Mutating a nanobody against the endoribonuclease YbeY

The target was endoribonuclease YbeY from Bdellovibrionales: MEILFVNKTKTEIPETFLMDWSEAIVSSLVERDVLIPSEVEELVAVFVDEEKIRELNLNFRSKDKATDVLSFAPVEESSLGELVFCIEVIRENAKEHKLSFEQELAYMYLHGVLHLLGFEHETNEEDAKEMFDLQDSIFENLSGQFF

The starting nanobody, numbered sequentially along its chain, was: QVQLQESGGGLVAAGGSLRLSCAASGNNFGLYNFGWYRQAPGKERELVASISVAGVARYADSVKGRFTISRDNAKNTVYLAMASLKPEDTAVYYCAAKRAQVIYGGRPGSDPPIYWGQGTQVTVSS

The two are predicted to dock like this:
Amino acid sequence: MEILFVNKTKTEIPETFLMDWSEAIVSSLVERDVLIPSEVEELVAVFVDEEKIRELNLNFRSKDKATDVLSFAPVEESSLGELVFCIEVIRENAKEHKLSFEQELAYMYLHGVLHLLGFEHETNEEDAKEMFDLQDSIFENLSGQFF
Amino acid sequence: QVQLQESGGGLVAAGGSLRLSCAASGNNFGLYNFGWYRQAPGKERELVASISVAGVARYADSVKGRFTISRDNAKNTVYLAMASLKPEDTAVYYCAAKRAQVIYGGRPGSDPPIYWGQGTQVTVSS
Repeated sequence: MEILFVNKTKTEIPETFLMDWSEAIVSSLVERDVLIPSEVEELVAVFVDEEKIRELNLNFRSKDKATDVLSFAPVEESSLGELVFCIEVIRENAKEHKLSFEQELAYMYLHGVLHLLGFEHETNEEDAKEMFDLQDSIFENLSGQFF
Repeated sequence: QVQLQESGGGLVAAGGSLRLSCAASGNNFGLYNFGWYRQAPGKERELVASISVAGVARYADSVKGRFTISRDNAKNTVYLAMASLKPEDTAVYYCAAKRAQVIYGGRPGSDPPIYWGQGTQVTVSS
């Protein structure tokens, strides 16, 4: 699975880091028997400003505020979907969490991938626990390689 | 639930340019991914370009570098700027809309329907 980067901001993004992180995540998911559909060839990572992600968050989640990431269903069958990131919110959250920008971005990328694979955290506590346990286990196991 | 009306087609010489417009009626424009399709006589309808709610544009290989899709949410309009036109670009061009879906877990329950415009003819002469 390859990443297609679409940067709609003037801020540079760490594309090589995200490519390497994505590959490691995919390997970890396979080891844990979480399969990516065979028709999927790519994932889109889109970076937008606060105004744009606030608009999307209002339109699709009824929340008139910026958020760090939104996950959209694929436009075509060969795509896993589109992850829409806001760099500014990720930076703010990284400071709050005492993480680097790359650590926060990596965590949010993993979070978005799990959403596109069908994991959820807003319906009930058992599904939320499953998703966050998997997410945190993968993040912890890979952190020594990347951070 | 969305109605689409294309305009801007016509006859143009090879190497020329055209800009197609797709006006969407309704107040839900920002909820849709849009695409331009084309159908030449005796051929199947094919996707030419698409643009997501996040502004991600994609193109068929046959038009990359020559065509540009864009959307103007304020005007409820999608555009296809076509440059360096070739006779093989001759077709009826259709605007299409499909509702975008945010994913929180689970799969979308059903595939949203595609809404089609009536089409606009583009003819590229030698």

All structures and outcomes here came from computed predictions, not from measurements.

The first variant carried Y104W in the binder's CDR3, where Tyr104 had packed against target Arg61 and Glu122 and hydrogen-bonded to Arg61 and, through its backbone, His115. Predicted affinity turned out essentially unchanged. Tryptophan kept the packing and replaced those bonds with one to Glu122, apparently an even exchange. The starting design was retained.

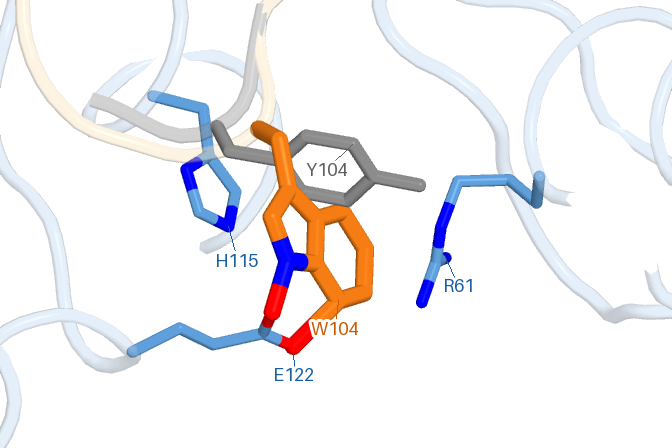
Y104W beside target Arg61, His115 and Glu122, with the old side chain gray, the new one orange and target residues blue. These views use one predicted model apiece and draw its polar contacts as dashes; the description keeps to bonds found in a majority of the models.

The next variant combined S50H, S52D and R58W in CDR2 with P108I in CDR3. Ser52 had hydrogen-bonded to target Glu82, Arg58 had formed salt bridges with target Glu42 and Glu76, and the other two made only glancing contacts. This was likely a poorer binder than the starting design and was dropped. His50 packed on target Val75, but Asp52 set a negative charge beside Glu82 and Trp58 lost both salt bridges, probably a poor match for this acidic surface.

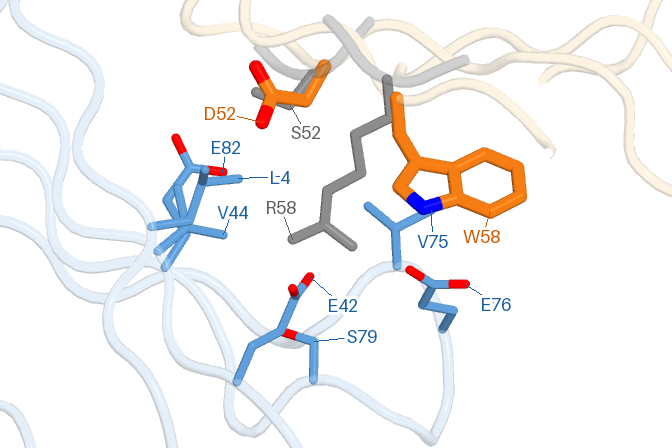
R58W and S52D near target Glu42, Glu76 and Glu82.

G55N, Q101R, I103Y and Y104L were tried together. Gly55, Gln101 and Ile103 had made backbone hydrogen bonds to target Lys8, Ala73 and Ser71, respectively; Ile103 also packed on Ala73 and Leu116, and Tyr104 lay against Arg61 and Glu122. The predicted effect on binding was neutral, and the starting design stood. All three bonds survived, as main-chain bonds can when side chains change. Tyr103 packed more widely, perhaps compensating for Leu104, which held only target Arg61.

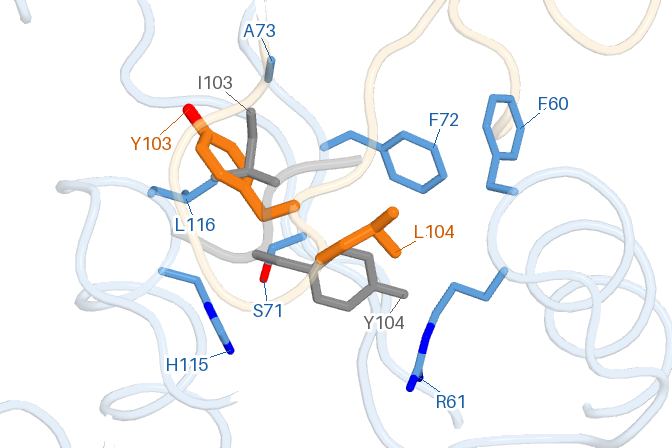
I103Y and Y104L near target Arg61, Phe72, Ala73 and Leu116.

Another variant joined S52D, R58H, Y104F and R107K. It altered the partners of target Glu82 (Ser52), Glu42 and Glu76 (Arg58), and Arg61 (Tyr104), along with Arg107, which only brushed the target. Modelled binding dropped, and the variant was set aside. Asp52 again faced the like charge of Glu82, His58 made no steady contact, and Phe104 lacked the hydroxyl to bond with Arg61. Both variants that acidified position 52 and removed Arg58 had lost ground, suggesting that charge mattered there.

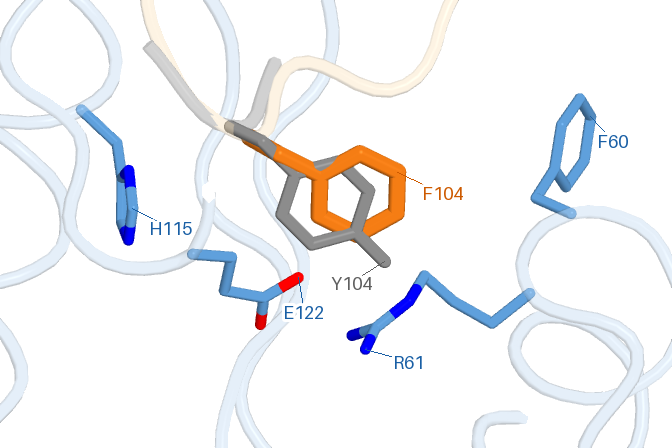
Y104F beside target Phe60, Arg61, His115 and Glu122.

V102L lengthened a CDR3 side chain that rested on target Phe60 and Phe72. Predicted affinity came out higher, and this became the best design so far. Leu102 kept both aromatic contacts and also reached target Arg61 and Leu70. Since nothing else was mutated, the gain belonged to leucine, which probably filled a hydrophobic space that valine had left partly empty.

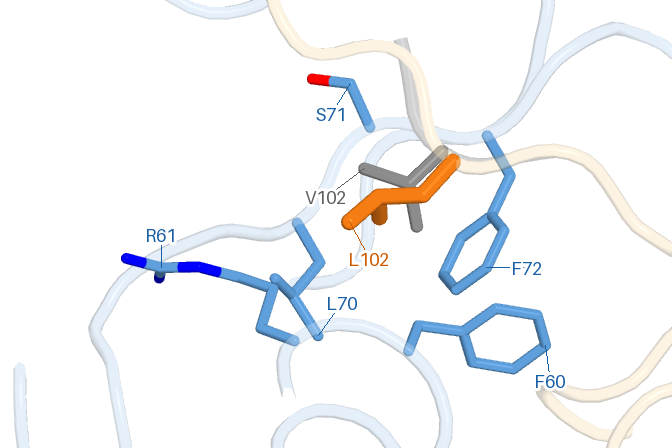
V102L among target Phe60, Arg61, Leu70 and Phe72.

On that background came L31I, S52T, R58K and I103V. Leu31 in CDR1 had packed on target Asn59 and Phe60, Ser52 and Arg58 had engaged the glutamates, and Ile103 had lain across target Ser71, Phe72, Ala73, His115 and Leu116. The result was likely a better binder than the best design so far, and all four were carried forward. Thr52 kept the hydrogen bond to Glu82 and added packing, while Lys58 preserved both salt bridges. Ile31 matched the old contacts, Val103 gave up His115, and binder Pro108 settled against Ala73. The fit may have been snugger, but no single mutation could be credited.

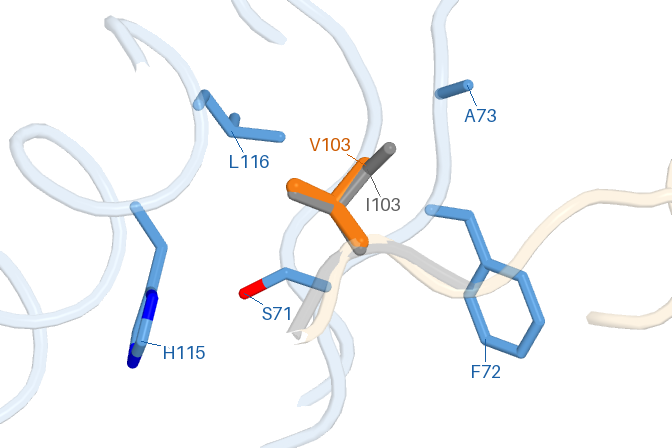
I103V against target Ser71, Phe72, Ala73, His115 and Leu116.

V56I was combined with Y104M, G105S and G106A. Val56 in CDR2 had packed on target Val6, Val44, Val46 and Glu82, Tyr104 now rested on Glu122, and the glycines grazed the region around His115 and Glu120. The predicted effect on binding was unfavorable, so none was kept. Ile56 retained the same partners and Met104 moved to His115, but Ser105 and Ala106 made no steady contact, and binder Ala54 and Pro108 lost their packing. The loop may have needed backbone angles that glycine adopts most easily.

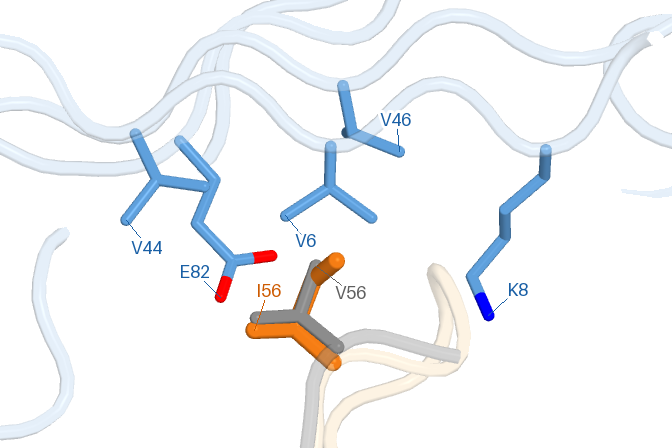
V56I beside target Val6, Val44, Val46 and Glu82.

The following variant held V53Y, V56S, R107V and P108E. Val53 had packed on target Leu56, Phe60 and Phe72, with a backbone bond to Lys52, and Val56 on the cluster of target valines. Arg107 had bonded to the backbone of target Leu80, and Pro108 had touched Ala73. Binding fell sharply in the model, and the variant was discarded. No reliable complex emerged, so contacts could not explain the loss. Tyrosine might have crowded one hydrophobic site while serine underfilled the other.

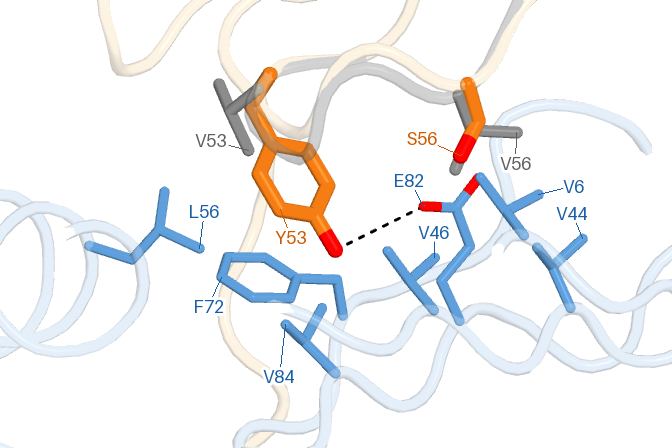
V53Y and V56S near target Val6, Val44, Val46, Leu56 and Phe72.

N33Y, A54H, L102E and P108Y were then introduced. Asn33 had skimmed target Val75, Ala54 had packed on Val84, Leu102 had filled the space by Phe60, Leu70 and Phe72, and Pro108 had met Ala73. Predicted affinity turned out far lower, and the variant was abandoned. The three new rings all gained contacts, yet binder Thr52 lost its bond to Glu82 and Val53 its hold on Lys52 and Leu56. Glu102 kept leucine's neighbors but placed a charge among largely nonpolar groups. Crowding and the cost of stripping water from that charge plausibly outweighed the added contacts.

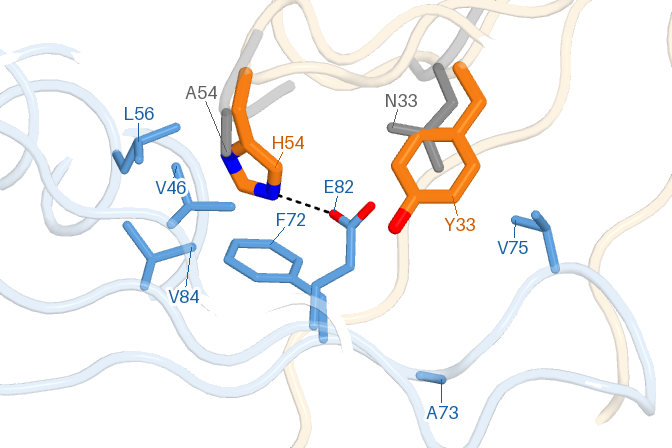
A54H and N33Y near target Leu56, Phe72, Val75, Glu82 and Val84.

T52Y, G55Q, V103H and G106S came next. Thr52 had bonded to target Glu82, Gly55 to Lys8 and Val103 to the Ser71 backbone, while Gly106 lay at the fringe. This was likely a much poorer binder than the best design so far, which stayed in place. Gln55 and His103 preserved the backbone bonds, but Tyr52 left Glu82 for target Val75, and binder Val53 and Val56 each lost a contact. A large ring at 52 may have unseated CDR2, although it was not tested alone.

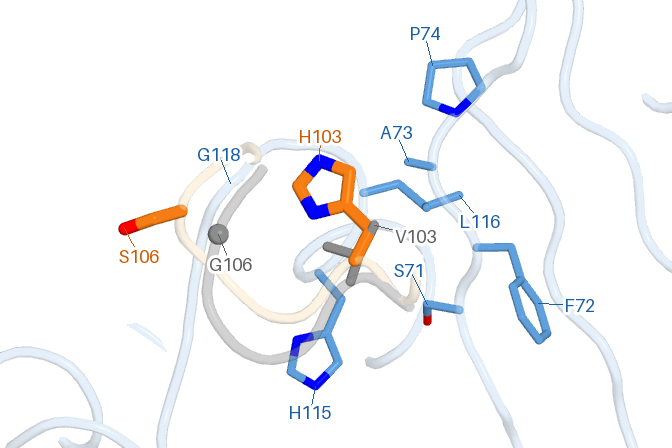
V103H and G106S near target Ser71, Phe72, Ala73, Leu116 and Gly118.

R107P replaced the CDR3 arginine that bonded to the backbone of target Leu80. The predicted effect on binding was neutral, and the mutation was not adopted in this variant. Pro107 made no steady contact, which suggested that the bond had been worth little.

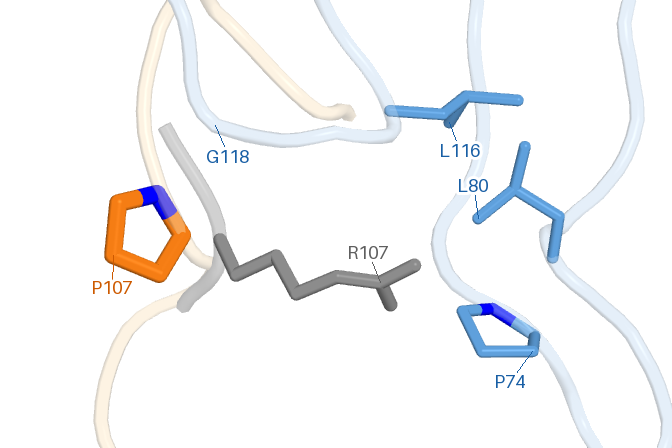
R107P near target Pro74, Leu80, Leu116 and Gly118.

P108L changed the neighboring proline, which packed on target Ala73. Modelled binding held steady, and proline stayed. Leucine touched the same alanine and nothing more, so its extra reach apparently offered no advantage.

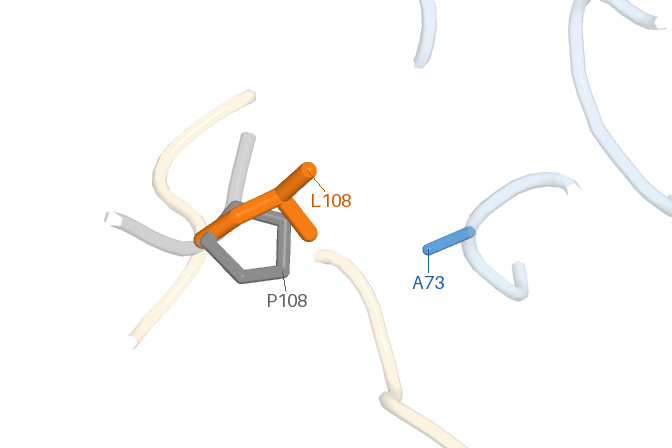
P108L beside target Ala73.

A further variant carried V53L, L102R, V103F and Y104V. Val53 and Leu102 had both packed on target Phe60 and Phe72, Val103 on Phe72, Ala73 and Leu116, and Tyr104 on Glu122. Predicted affinity was far lower, and the mutations were not retained. The model found no dependable placement for the binder, leaving the cause uncertain. Arg102 was one suspect, since it brought a charge into the hydrophobic site and close to target Arg61.

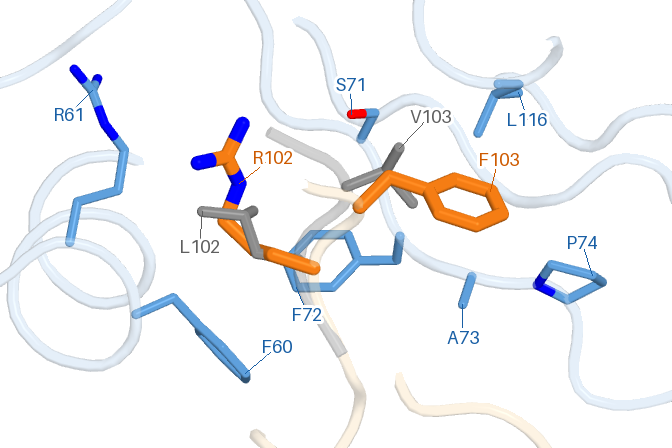
V103F and L102R near target Phe60, Arg61, Phe72 and Leu116.

V53R, V103N, G105N and R107I were tested together. The two valines had packed on target Phe72 and its neighbors, Gly105 had lightly touched His115, Phe119 and Glu120, and Arg107 had bonded to Leu80. The variant was likely a far poorer binder than the best design so far and went no further. Its binding arrangement could not be modelled with confidence. Replacing two nonpolar contacts with charged or polar groups offered a reasonable, unconfirmed explanation.

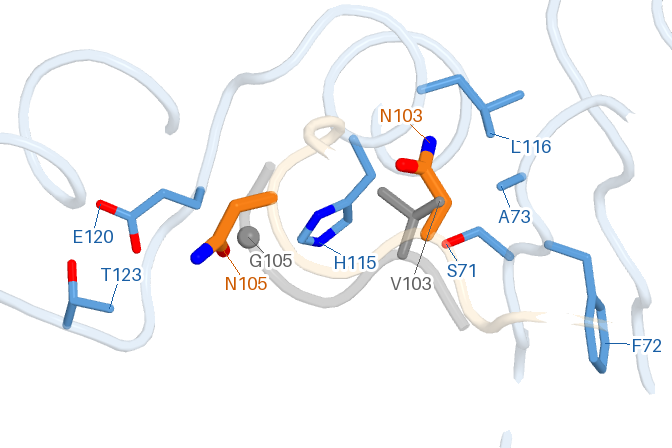
V103N and G105N near target Phe72, His115, Leu116 and Glu120.

R99K, Y104D, R107P and S110P all lay in CDR3. Arg99 and Ser110 had no steady target contact, whereas Tyr104 packed on target Glu122 and Arg107 bonded to Leu80. The predicted effect on binding was favorable, and the variant became the best design so far with all four mutations. The contacts explained this poorly: Lys99 and Pro110 stayed clear, Pro107 only grazed the target, and Asp104 sat near the like charge of Glu122. Binder Gly105 did gain a backbone bond to target His115, so the loop may have settled into a better shape. R107P alone had been neutral, implying a role for at least one of the others.

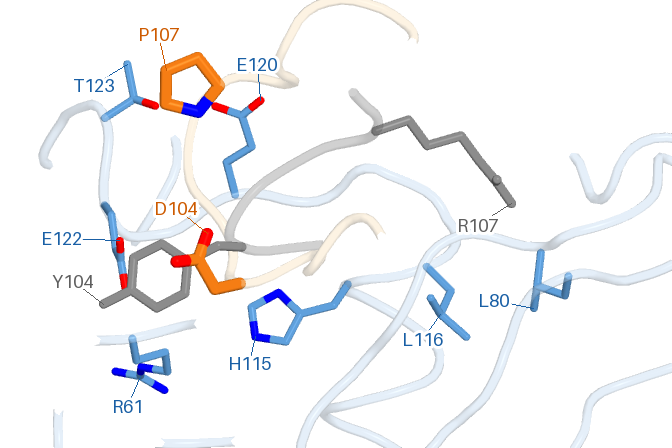
Y104D and R107P near target Arg61, His115, Glu120, Glu122 and Thr123.

I31L restored the original CDR1 residue where isoleucine packed on target Asn59 and Phe60. Binding stayed level in the model, and Ile31 was retained. Leucine made the same contacts, suggesting that either branched shape served and that L31I had contributed little earlier.

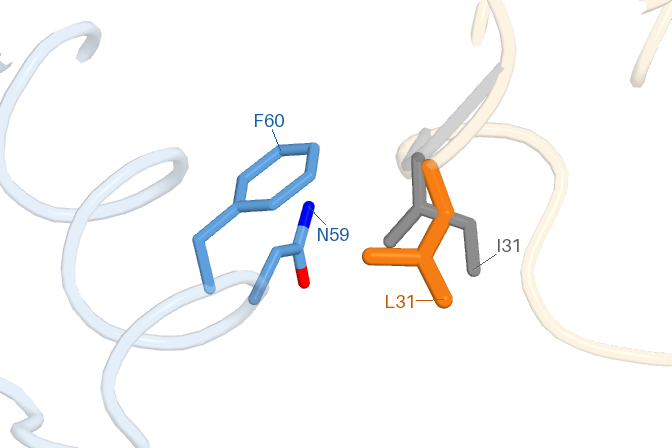
I31L beside target Asn59 and Phe60.

Another variant combined N28L, V56E, G105D and G106I. Asn28 and Gly106 had been marginal contacts, Val56 had covered the target's valine cluster, and Gly105 had made backbone bonds to target His115 and Glu122. Predicted affinity ended up far lower, and the variant was dropped. Glu56 scarcely touched the cluster, an unwelcoming place for an acid with target Glu82 alongside. Asp105 gained a salt bridge to target Arg61, but lost the backbone bonds and approached Glu122. Those losses probably outweighed the new ion pair.

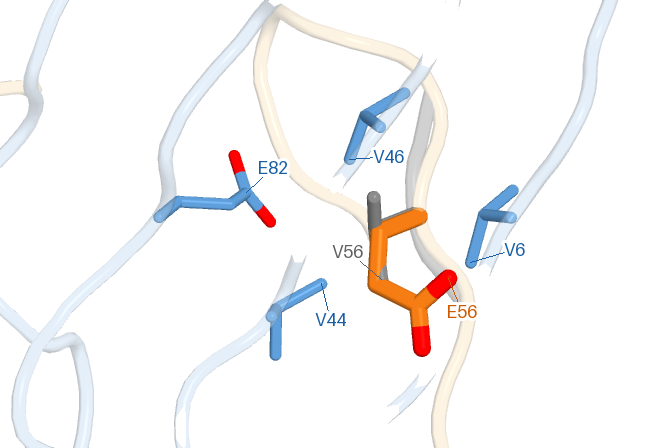
V56E near target Val6, Val44, Val46 and Glu82.

I31F, V56P, P107T and P108N were also tried. Ile31 had packed on target Asn59 and Phe60 and Val56 on the valine cluster, while the prolines had little or no contact. This was likely a much poorer binder than the best design so far and was not kept. Phe31 and Pro56 preserved their partners, but binder Gly55 lost its backbone bond to target Lys8. Proline may have distorted CDR2, and removing two prolines may have loosened CDR3, though the contacts accounted only partly for so large a decline.

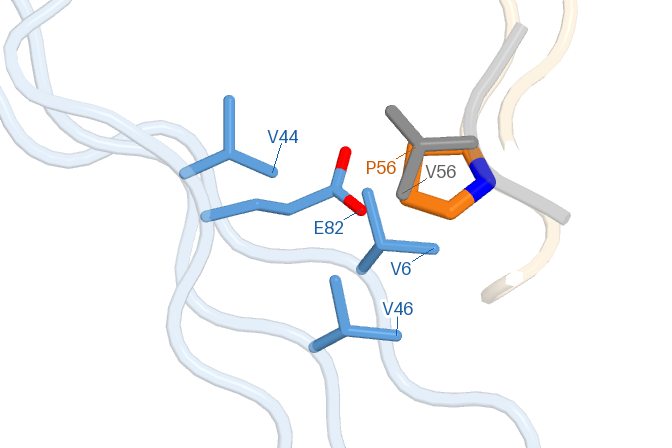
V56P beside target Val6, Val44, Val46 and Glu82.

The best design overall carried L31I, S52T, R58K, R99K, V102L, I103V, Y104D, R107P and S110P. It had a confidently modelled interface and was predicted to bind far better than the starting nanobody.

Its sequence was: QVQLQESGGGLVAAGGSLRLSCAASGNNFGIYNFGWYRQAPGKERELVASITVAGVAKYADSVKGRFTISRDNAKNTVYLAMASLKPEDTAVYYCAAKKAQLVDGGPPGPDPPIYWGQGTQVTVSS

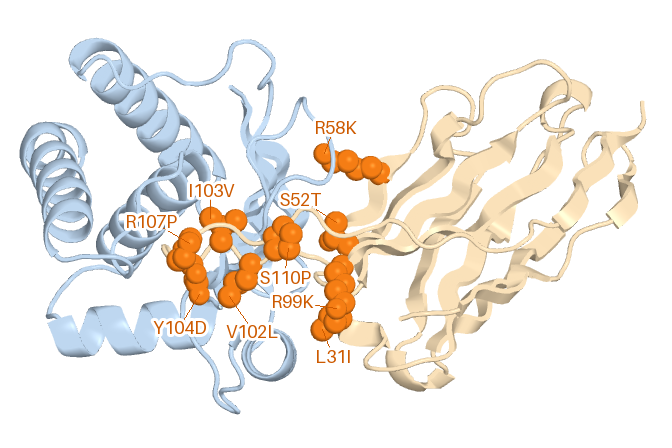
The final complex, with the target pale blue, the binder pale orange and side chains that differ from the start shown as orange spheres.

The predictions favored moderately sized hydrophobic side chains on the target's nonpolar surfaces. Leucine at binder position 102, against target Phe60, Leu70 and Phe72, was the only improvement isolated by a single mutation. Val53 and Val103 also packed on Phe72, Ala54 met target Val84, Val56 covered target Val6, Val44 and Val46, and either leucine or isoleucine served at 31. For the acidic surface, the predictions favored a small hydroxyl residue at 52, facing target Glu82, and a positive charge at 58, facing target Glu42 and Glu76. Backbone bonds from binder positions 53, 55, 101, 103 and 105 completed the core, with glycines retained at 105 and 106. Positions 104, 107 and 108 tolerated more variety.

The features to avoid, all inferred from combined mutations, were charges at 53, 56 or 102, serine or proline at 56, bulky rings at 52 to 54, and an acid at 52 together with loss of the positive charge at 58. The predictions favored a close, chemically matched fit over simply adding contacts.